# Mutating an antibody Fv against a MoaD/ThiS family protein

The target was a MoaD/ThiS family protein from Candidatus Thorarchaeota.

Target (residues without a prefix): MVTHVSDTAIKTRIRKLIVTEPKTVAQLLLELELSDDHVVLIGGKRVALDYQLEENDSVVVLPRIAGG

Starting Fv (heavy H: and light L:, each numbered sequentially): VH: QVQLVQSGAEVKKPGASVKVSCKASGYTFTEYYIQWVRQAPGQGLEWMGEIYAGSGKAEYTENFKDRVTMTRDTSTSTVYMELSSLRSEDTAVYYCAREYVLDNYIIALDVWGQGTLVTVSS VL: DIQMTQSPSSLSASVGDRVTITCGASENIGYQLNWYQQKPGKAPKLLIYGADSLEDGVPSRFSGSGSGTDFTLTISSLQPEDFATYYCQNLISRETTFGQGTKVEIK

Structure prediction before any mutation:
Amino acid sequence: MVTHVSDTAIKTRIRKLIVTEPKTVAQLLLELELSDDHVVLIGGKRVALDYQLEENDSVVVLPRIAGG
Amino acid sequence: QVQLVQSGAEVKKPGASVKVSCKASGYTFTEYYIQWVRQAPGQGLEWMGEIYAGSGKAEYTENFKDRVTMTRDTSTSTVYMELSSLRSEDTAVYYCAREYVLDNYIIALDVWGQGTLVTVSS
Amino acid sequence: DIQMTQSPSSLSASVGDRVTITCGASENIGYQLNWYQQKPGKAPKLLIYGADSLEDGVPSRFSGSGSGTDFTLTISSLQPEDFATYYCQNLISRETTFGQGTKVEIK
């Protein structure tokens, strides 16, 4: 389970979260019911789905812009 | 200063493969994505795919996924793009570019390699 | 995927002219739109990011505006070194999507 930080900008719908237990970025997105198309940042840098998050990592999830 | 330096021009026959290198310097290589974009003569920019230098995880467009492989070598800070089963339509300049997150969570390609011309002719 | 449509595909202009290029996105992308300049034989160069922010070293005659689906690049007084092809790009989707480009030529 992760501790959520509230969204800060309505027009961007950015989600800020604090990770409470180790998991991959893919696992985090699954817990949040978000698609693998979402972009996840750590320390202001985009990381891949297989990136290993650790307890207390601060993450930013950018809103999904639908294709197609 | 952040720099991407690509390998030199290549001439190939149809059916061959080409492997283009992209050597990064001036930043922490493993913290960033590298994207590959090609441009056929007189045409626009075509995105091919991307690789996360930290893990080597790559994603490709549908058009290329059966023929392209992207890899990286963290010891040399180098990304590679290999395109197989070449056709004349693959004649293009191939660019690598670093993905960077700018102010307000804007994602852009802030540094580009100089480009590698690949010519496919019989 | 999000489609990016630029207009016009080409234009001819004189030094000193005000030039306007538009980019439309098939879906709302907020401010996640970048502009690149490409001169013949050279790699593209980031010009404007986030719709309206100039990259370091870019002359102030360049400006960007728009949000959502409609975006504009403006060159207030065209200079000889501005003859190039300009591309808009959305990078937040799963696949990078470039517009088809707008070639700015000398009249």

All structures and mutational effects were predicted by computation, and none was measured experimentally.

## H:V101F/H:Y105N

In CDR-H3, H:Val101 rested against target Leu41, and H:Tyr105 covered Ile14, Leu41, Val60 and Leu62. The mutant was predicted to be strongly deleterious relative to the parent, meaning the best design so far, here the starting Fv. No reliable complex emerged. Asparagine may have left this hydrophobic patch uncovered, or phenylalanine may have crowded it.

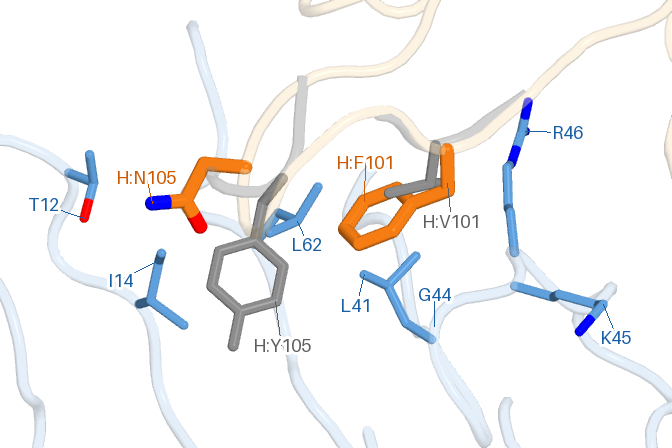
H:V101F/H:Y105N overlaid on the parent's pose near Ile14, Leu41 and Leu62, with old side chains gray, new ones orange and target residues blue. In every panel, a dashed line is a polar contact in that particular model; the discussion ignores those that don't recur across predictions.

## H:I107V/L:N28D

H:Ile107 in CDR-H3 contacted Val39, while L:Asn28 in CDR-L1 grazed Ile65. This pair was expected to hurt badly, and the Fv could not be placed with confidence. Either the shorter hydrophobic side chain or the added charge could have been responsible.

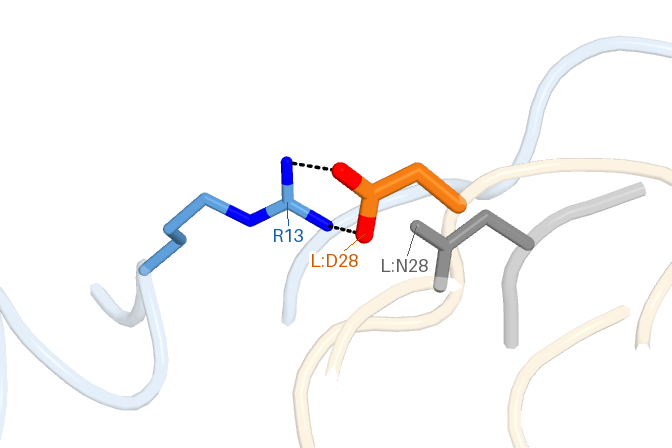
L:N28D with target Arg13.

## H:Y33W/L:Y31F/L:S93G

H:Tyr33 in CDR-H1 lay along Arg46, Val47 and Ala48, L:Tyr31 met Lys11, and L:Ser93 brushed Ile65. The combination was predicted to be neutral, so the parent was kept. In a shifted pose, H:Trp33 retained the tyrosine's partners and hydrogen-bonded to the Arg46 backbone, while the L:Gly93 backbone bonded to Arg64. L:Phe31 lost Lys11. Gains and losses here and elsewhere apparently cancelled.

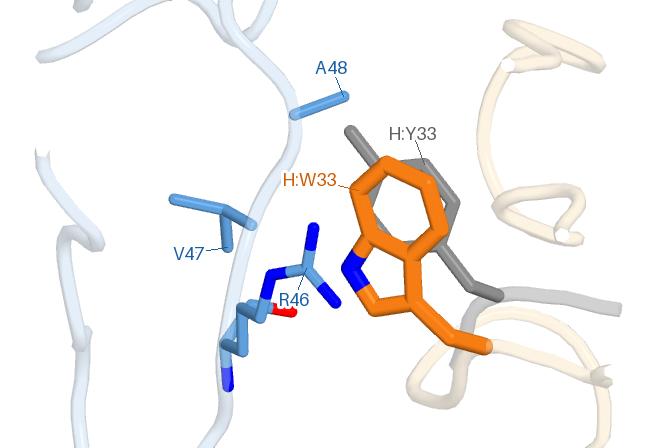
H:Y33W beside target Arg46, Val47 and Ala48.

## H:Y33R/H:S55H

H:Tyr33 covered the Arg46–Ala48 stretch, and H:Ser55 in CDR-H2 hydrogen-bonded to Asp50. Replacing both was predicted to be highly deleterious and left no dependable pose. Arginine may have repelled Arg46, although histidine could also have disrupted the Asp50 bond.

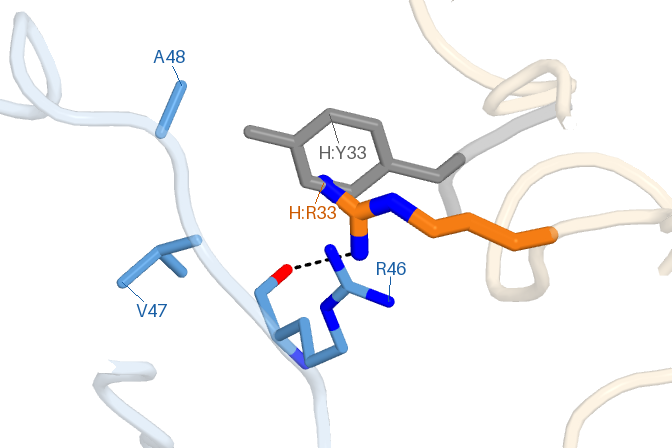
H:Y33R beside target Arg46, Val47 and Ala48.

## L:I92V

L:Ile92 in CDR-L3 sat against Leu62 and Ile65. This mutation alone was expected to hurt severely, and the mutant's placement was uncertain. Valine is only one carbon smaller, which suggested that reaching these hydrophobic residues took isoleucine's full length.

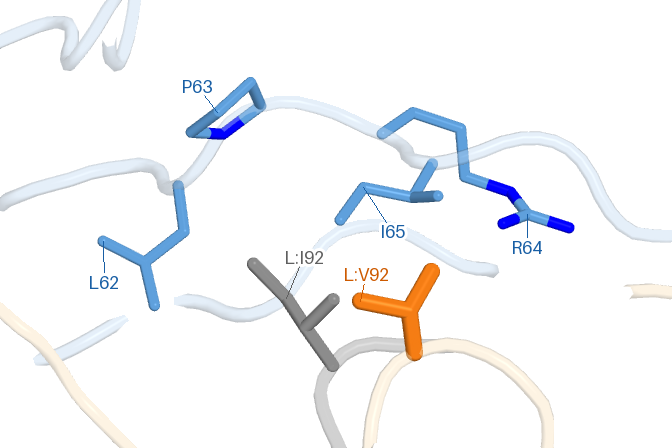
L:I92V overlaid on the parent's pose near target Leu62 and Ile65.

## H:K57S

H:Lys57 in CDR-H2 leaned on Ala48 and Asp50. Serine was predicted to be beneficial, and this mutant became the parent. H:Ser57 only skimmed those residues, and L:Ile29 lost its contact with Ile65. The contacts did not explain the gain, though a long, flexible lysine may have been costly to hold in place.

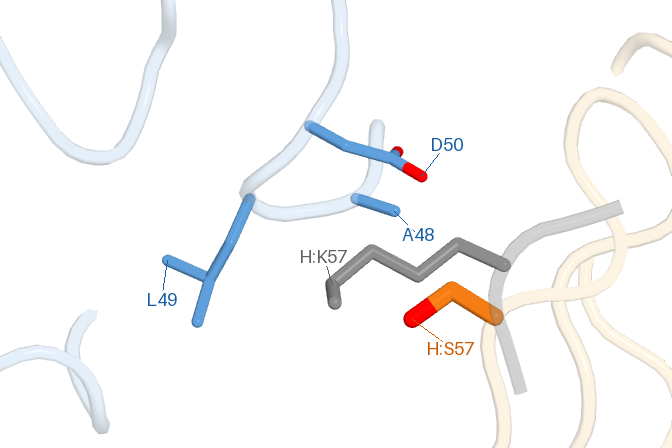
H:K57S near target Ala48, Leu49 and Asp50.

## H:N104T/L:E27D

Neither H:Asn104 in CDR-H3 nor L:Glu27 in CDR-L1 touched the target consistently in this parent. The predicted effect was strongly deleterious. H:Thr104 grazed Leu41, L:Asp27 remained unengaged, and H:Tyr105 lost its packing against Leu41. The branched threonine may have disturbed the neighbouring tyrosine, but the mutations were not tested separately.

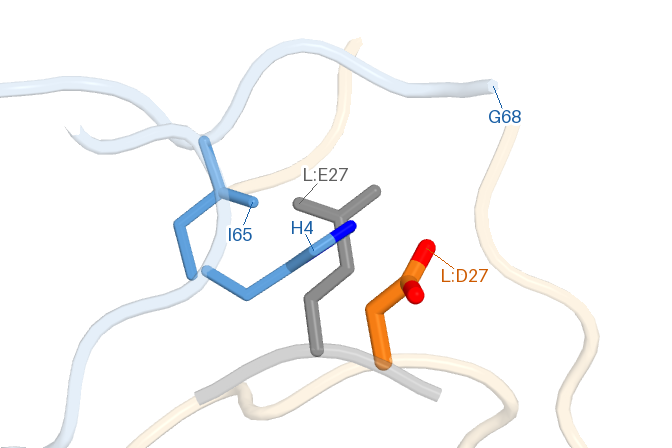
L:E27D with target His4, Ile65 and Gly68.

## H:S55K/L:E27F/L:S93W

H:Ser55 hydrogen-bonded to Asp50, L:Glu27 had no stable partner, and the L:Ser93 backbone bonded to Arg64. Together these mutations were expected to hurt greatly. H:Lys55 lay against Asp50, which now bonded to H:Ser57. L:Phe27 reached Gly67, and L:Trp93 spread over Asp37 and Arg64–Gly67. The added contacts did not account for the decline; perhaps the bulky side chains strained the fit.

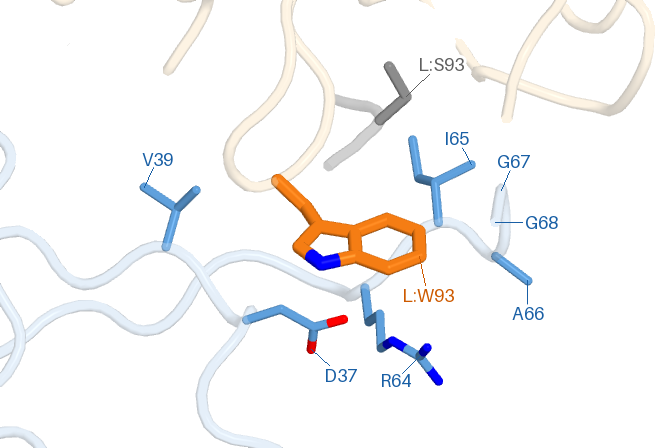
L:S93W near target Asp37 and Arg64–Gly68, with the parent overlaid on the mutant's pose.

## H:E31D/L:G30D

H:Glu31 in CDR-H1 formed a salt bridge with Lys45, and L:Gly30 in CDR-L1 lightly touched Ile10. The pair was expected to help and was carried forward. H:Asp31 preserved the bridge, while L:Asp30 settled against Thr8–Ile10 and hydrogen-bonded to the Ala9 and Ile10 backbone. L:Ile92 also reached Ile10, although L:Arg94 lost its salt bridge with Asp37. Aspartate suits the exposed backbone amides at the start of a helix, which plausibly contributed here, but neither mutation was isolated.

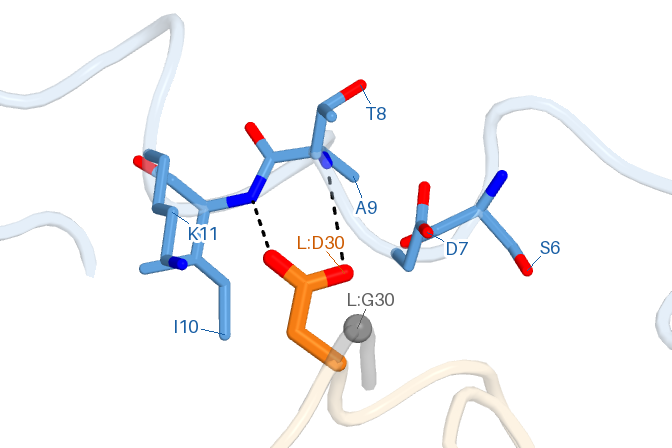
L:G30D beside target Thr8, Ala9, Ile10 and Lys11.

## H:G54H/L:R94K

H:Gly54 in CDR-H2 made no lasting contact, and L:Arg94 in CDR-L3 rested on Asp37. Predicted to be neutral, this mutant was not adopted. H:His54 brushed Tyr51, L:Lys94 only skimmed Asp37, Arg64 and Ile65, and H:Tyr33 lost Val47. With the Asp37 salt bridge already absent, there may have been little to lose by replacing arginine.

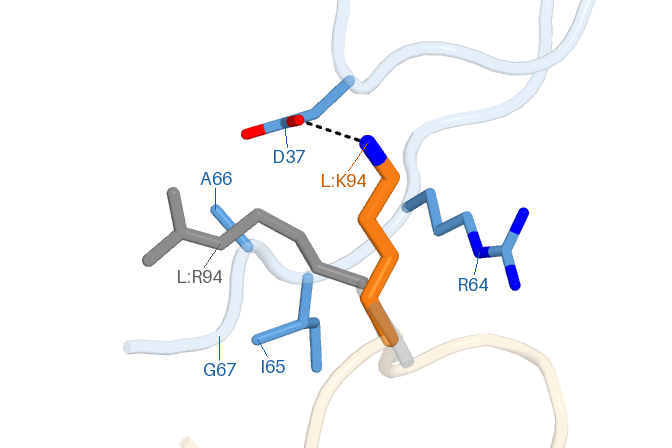
L:R94K near target Asp37, Arg64 and Ile65.

## H:V101A

H:Val101 contacted Leu41 on a target strand. Trimming it to alanine was predicted to be strongly deleterious. H:Ala101 still touched Leu41 and also met Gly44, so its partners alone gave no explanation. Valine probably filled the space more completely.

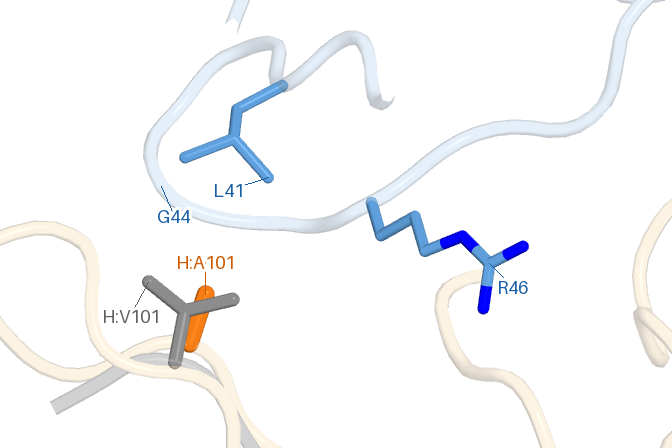
H:V101A with target Leu41, Gly44 and Arg46.

## H:Y33G/H:Y105K/L:D30E

H:Tyr33 lined Arg46–Ala48, H:Tyr105 covered the hydrophobic patch and hydrogen-bonded to Lys16, and L:Asp30 held the Ala9–Ile10 backbone. This mutant was expected to hurt severely and yielded no trustworthy complex. Loss of the aromatic rings, a charge on the hydrophobic patch and an overlong acidic side chain were all possible causes.

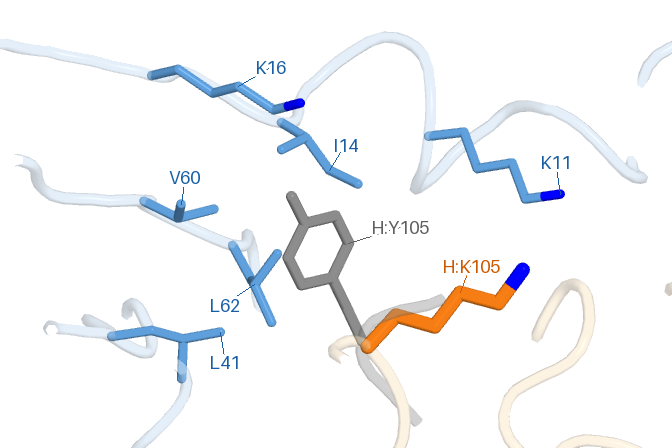
H:Y105K overlaid on the parent's pose among target Ile14, Lys16, Leu41, Val60 and Leu62.

## H:Y52A

H:Tyr52 in CDR-H2 nestled against Val47, Ala48 and Tyr51. Removing its ring was predicted to be highly deleterious. H:Ala52 scarcely reached Ala48. Although H:Ile107 gained Leu62, H:Tyr33 lost Val47, H:Ser55 lost its bond to Asp50, and L:Ile92 lost Ile10. The ring therefore seemed to brace the wider interface.

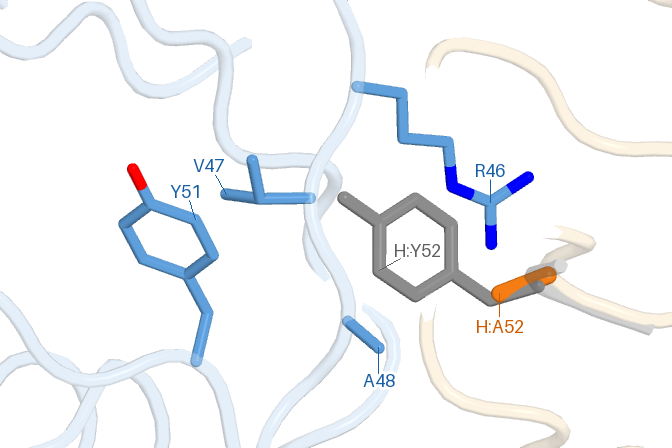
H:Y52A near target Val47, Ala48 and Tyr51.

## H:A58T/L:E95V

H:Ala58 in CDR-H2 and L:Glu95 in CDR-L3 both lacked persistent target contacts. The mutations were expected to make little difference, and the parent stayed. Neither new side chain engaged the target, which probably explained the tolerance.

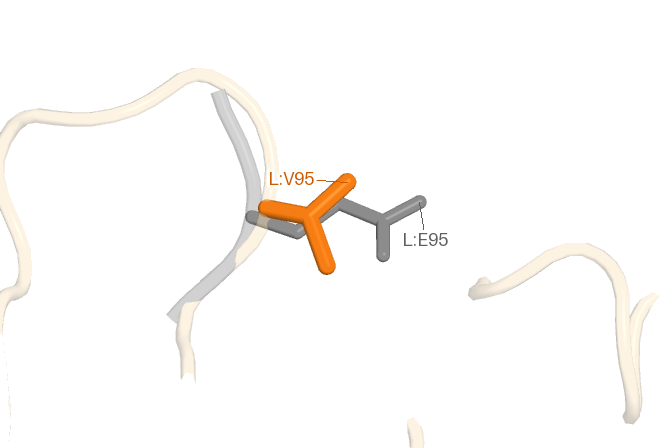
L:E95V, with no target residue near enough to be drawn.

## H:I107L/L:Q32Y/L:L91A

H:Ile107 lay against Val39, L:Gln32 in CDR-L1 grazed Ile10, and the backbone of L:Leu91 in CDR-L3 bonded to Arg64. The set was predicted to be beneficial and was retained. L:Tyr32 packed against Ile10, H:Leu107 lightly touched Val39, Arg46, Leu62 and Arg64, and L:Ala91 had no stable contact. Elsewhere, L:Asp30 bonded to the Lys11 backbone, L:Arg94 regained its Asp37 salt bridge and L:Glu95 reached Gly68, while H:Tyr33 lost Val47. Aromatic cover for the hydrophobic Ile10 was a plausible contributor, as was a resettling of the loops, but no single mutation could be credited.

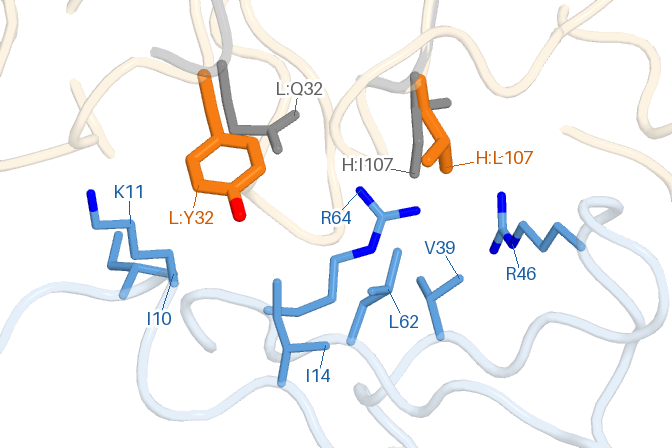
H:I107L/L:Q32Y with target Ile10, Val39, Arg46, Leu62 and Arg64.

## H:E31D/H:K57S/H:I107L/L:G30D/L:Q32Y/L:L91A

The best design carried these mutations. Together they were predicted to be strongly beneficial relative to the starting Fv, and the interface was modelled with confidence.

Final Fv: VH: QVQLVQSGAEVKKPGASVKVSCKASGYTFTDYYIQWVRQAPGQGLEWMGEIYAGSGSAEYTENFKDRVTMTRDTSTSTVYMELSSLRSEDTAVYYCAREYVLDNYILALDVWGQGTLVTVSS VL: DIQMTQSPSSLSASVGDRVTITCGASENIDYYLNWYQQKPGKAPKLLIYGADSLEDGVPSRFSGSGSGTDFTLTISSLQPEDFATYYCQNAISRETTFGQGTKVEIK

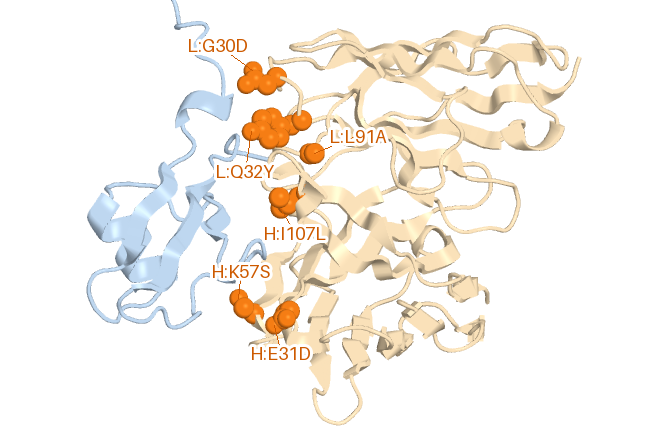
The final complex, with the target pale blue, the Fv pale orange and the mutated side chains as orange spheres.

On the target's hydrophobic strands, the predictions favored valine at H:101 against Leu41 and retained tyrosine at H:105 over Ile14, Leu41, Val60 and Leu62. Along the Lys45–Tyr51 loop they favored tyrosine at H:52, an aromatic ring at H:33 and serine over lysine at H:57. H:Ser55 bonded to Asp50, an acid at H:31 paired with Lys45, and H:Glu50 and H:Glu99, never mutated, paired with Arg46.

In the light chain, the predictions favored isoleucine at L:92 between Ile10 and Ile65. They also favored combinations that placed aspartate at L:30 against the helix backbone and tyrosine at L:32 on Ile10, with a basic residue at L:94 near Asp37.

They argued most clearly against shrinking H:Tyr52, H:Val101 or L:Ile92. Combined mutants also cautioned, less decisively, against positive charge at H:33 or H:105, larger residues at H:55, and bulky aromatics facing the target's C-terminal tail.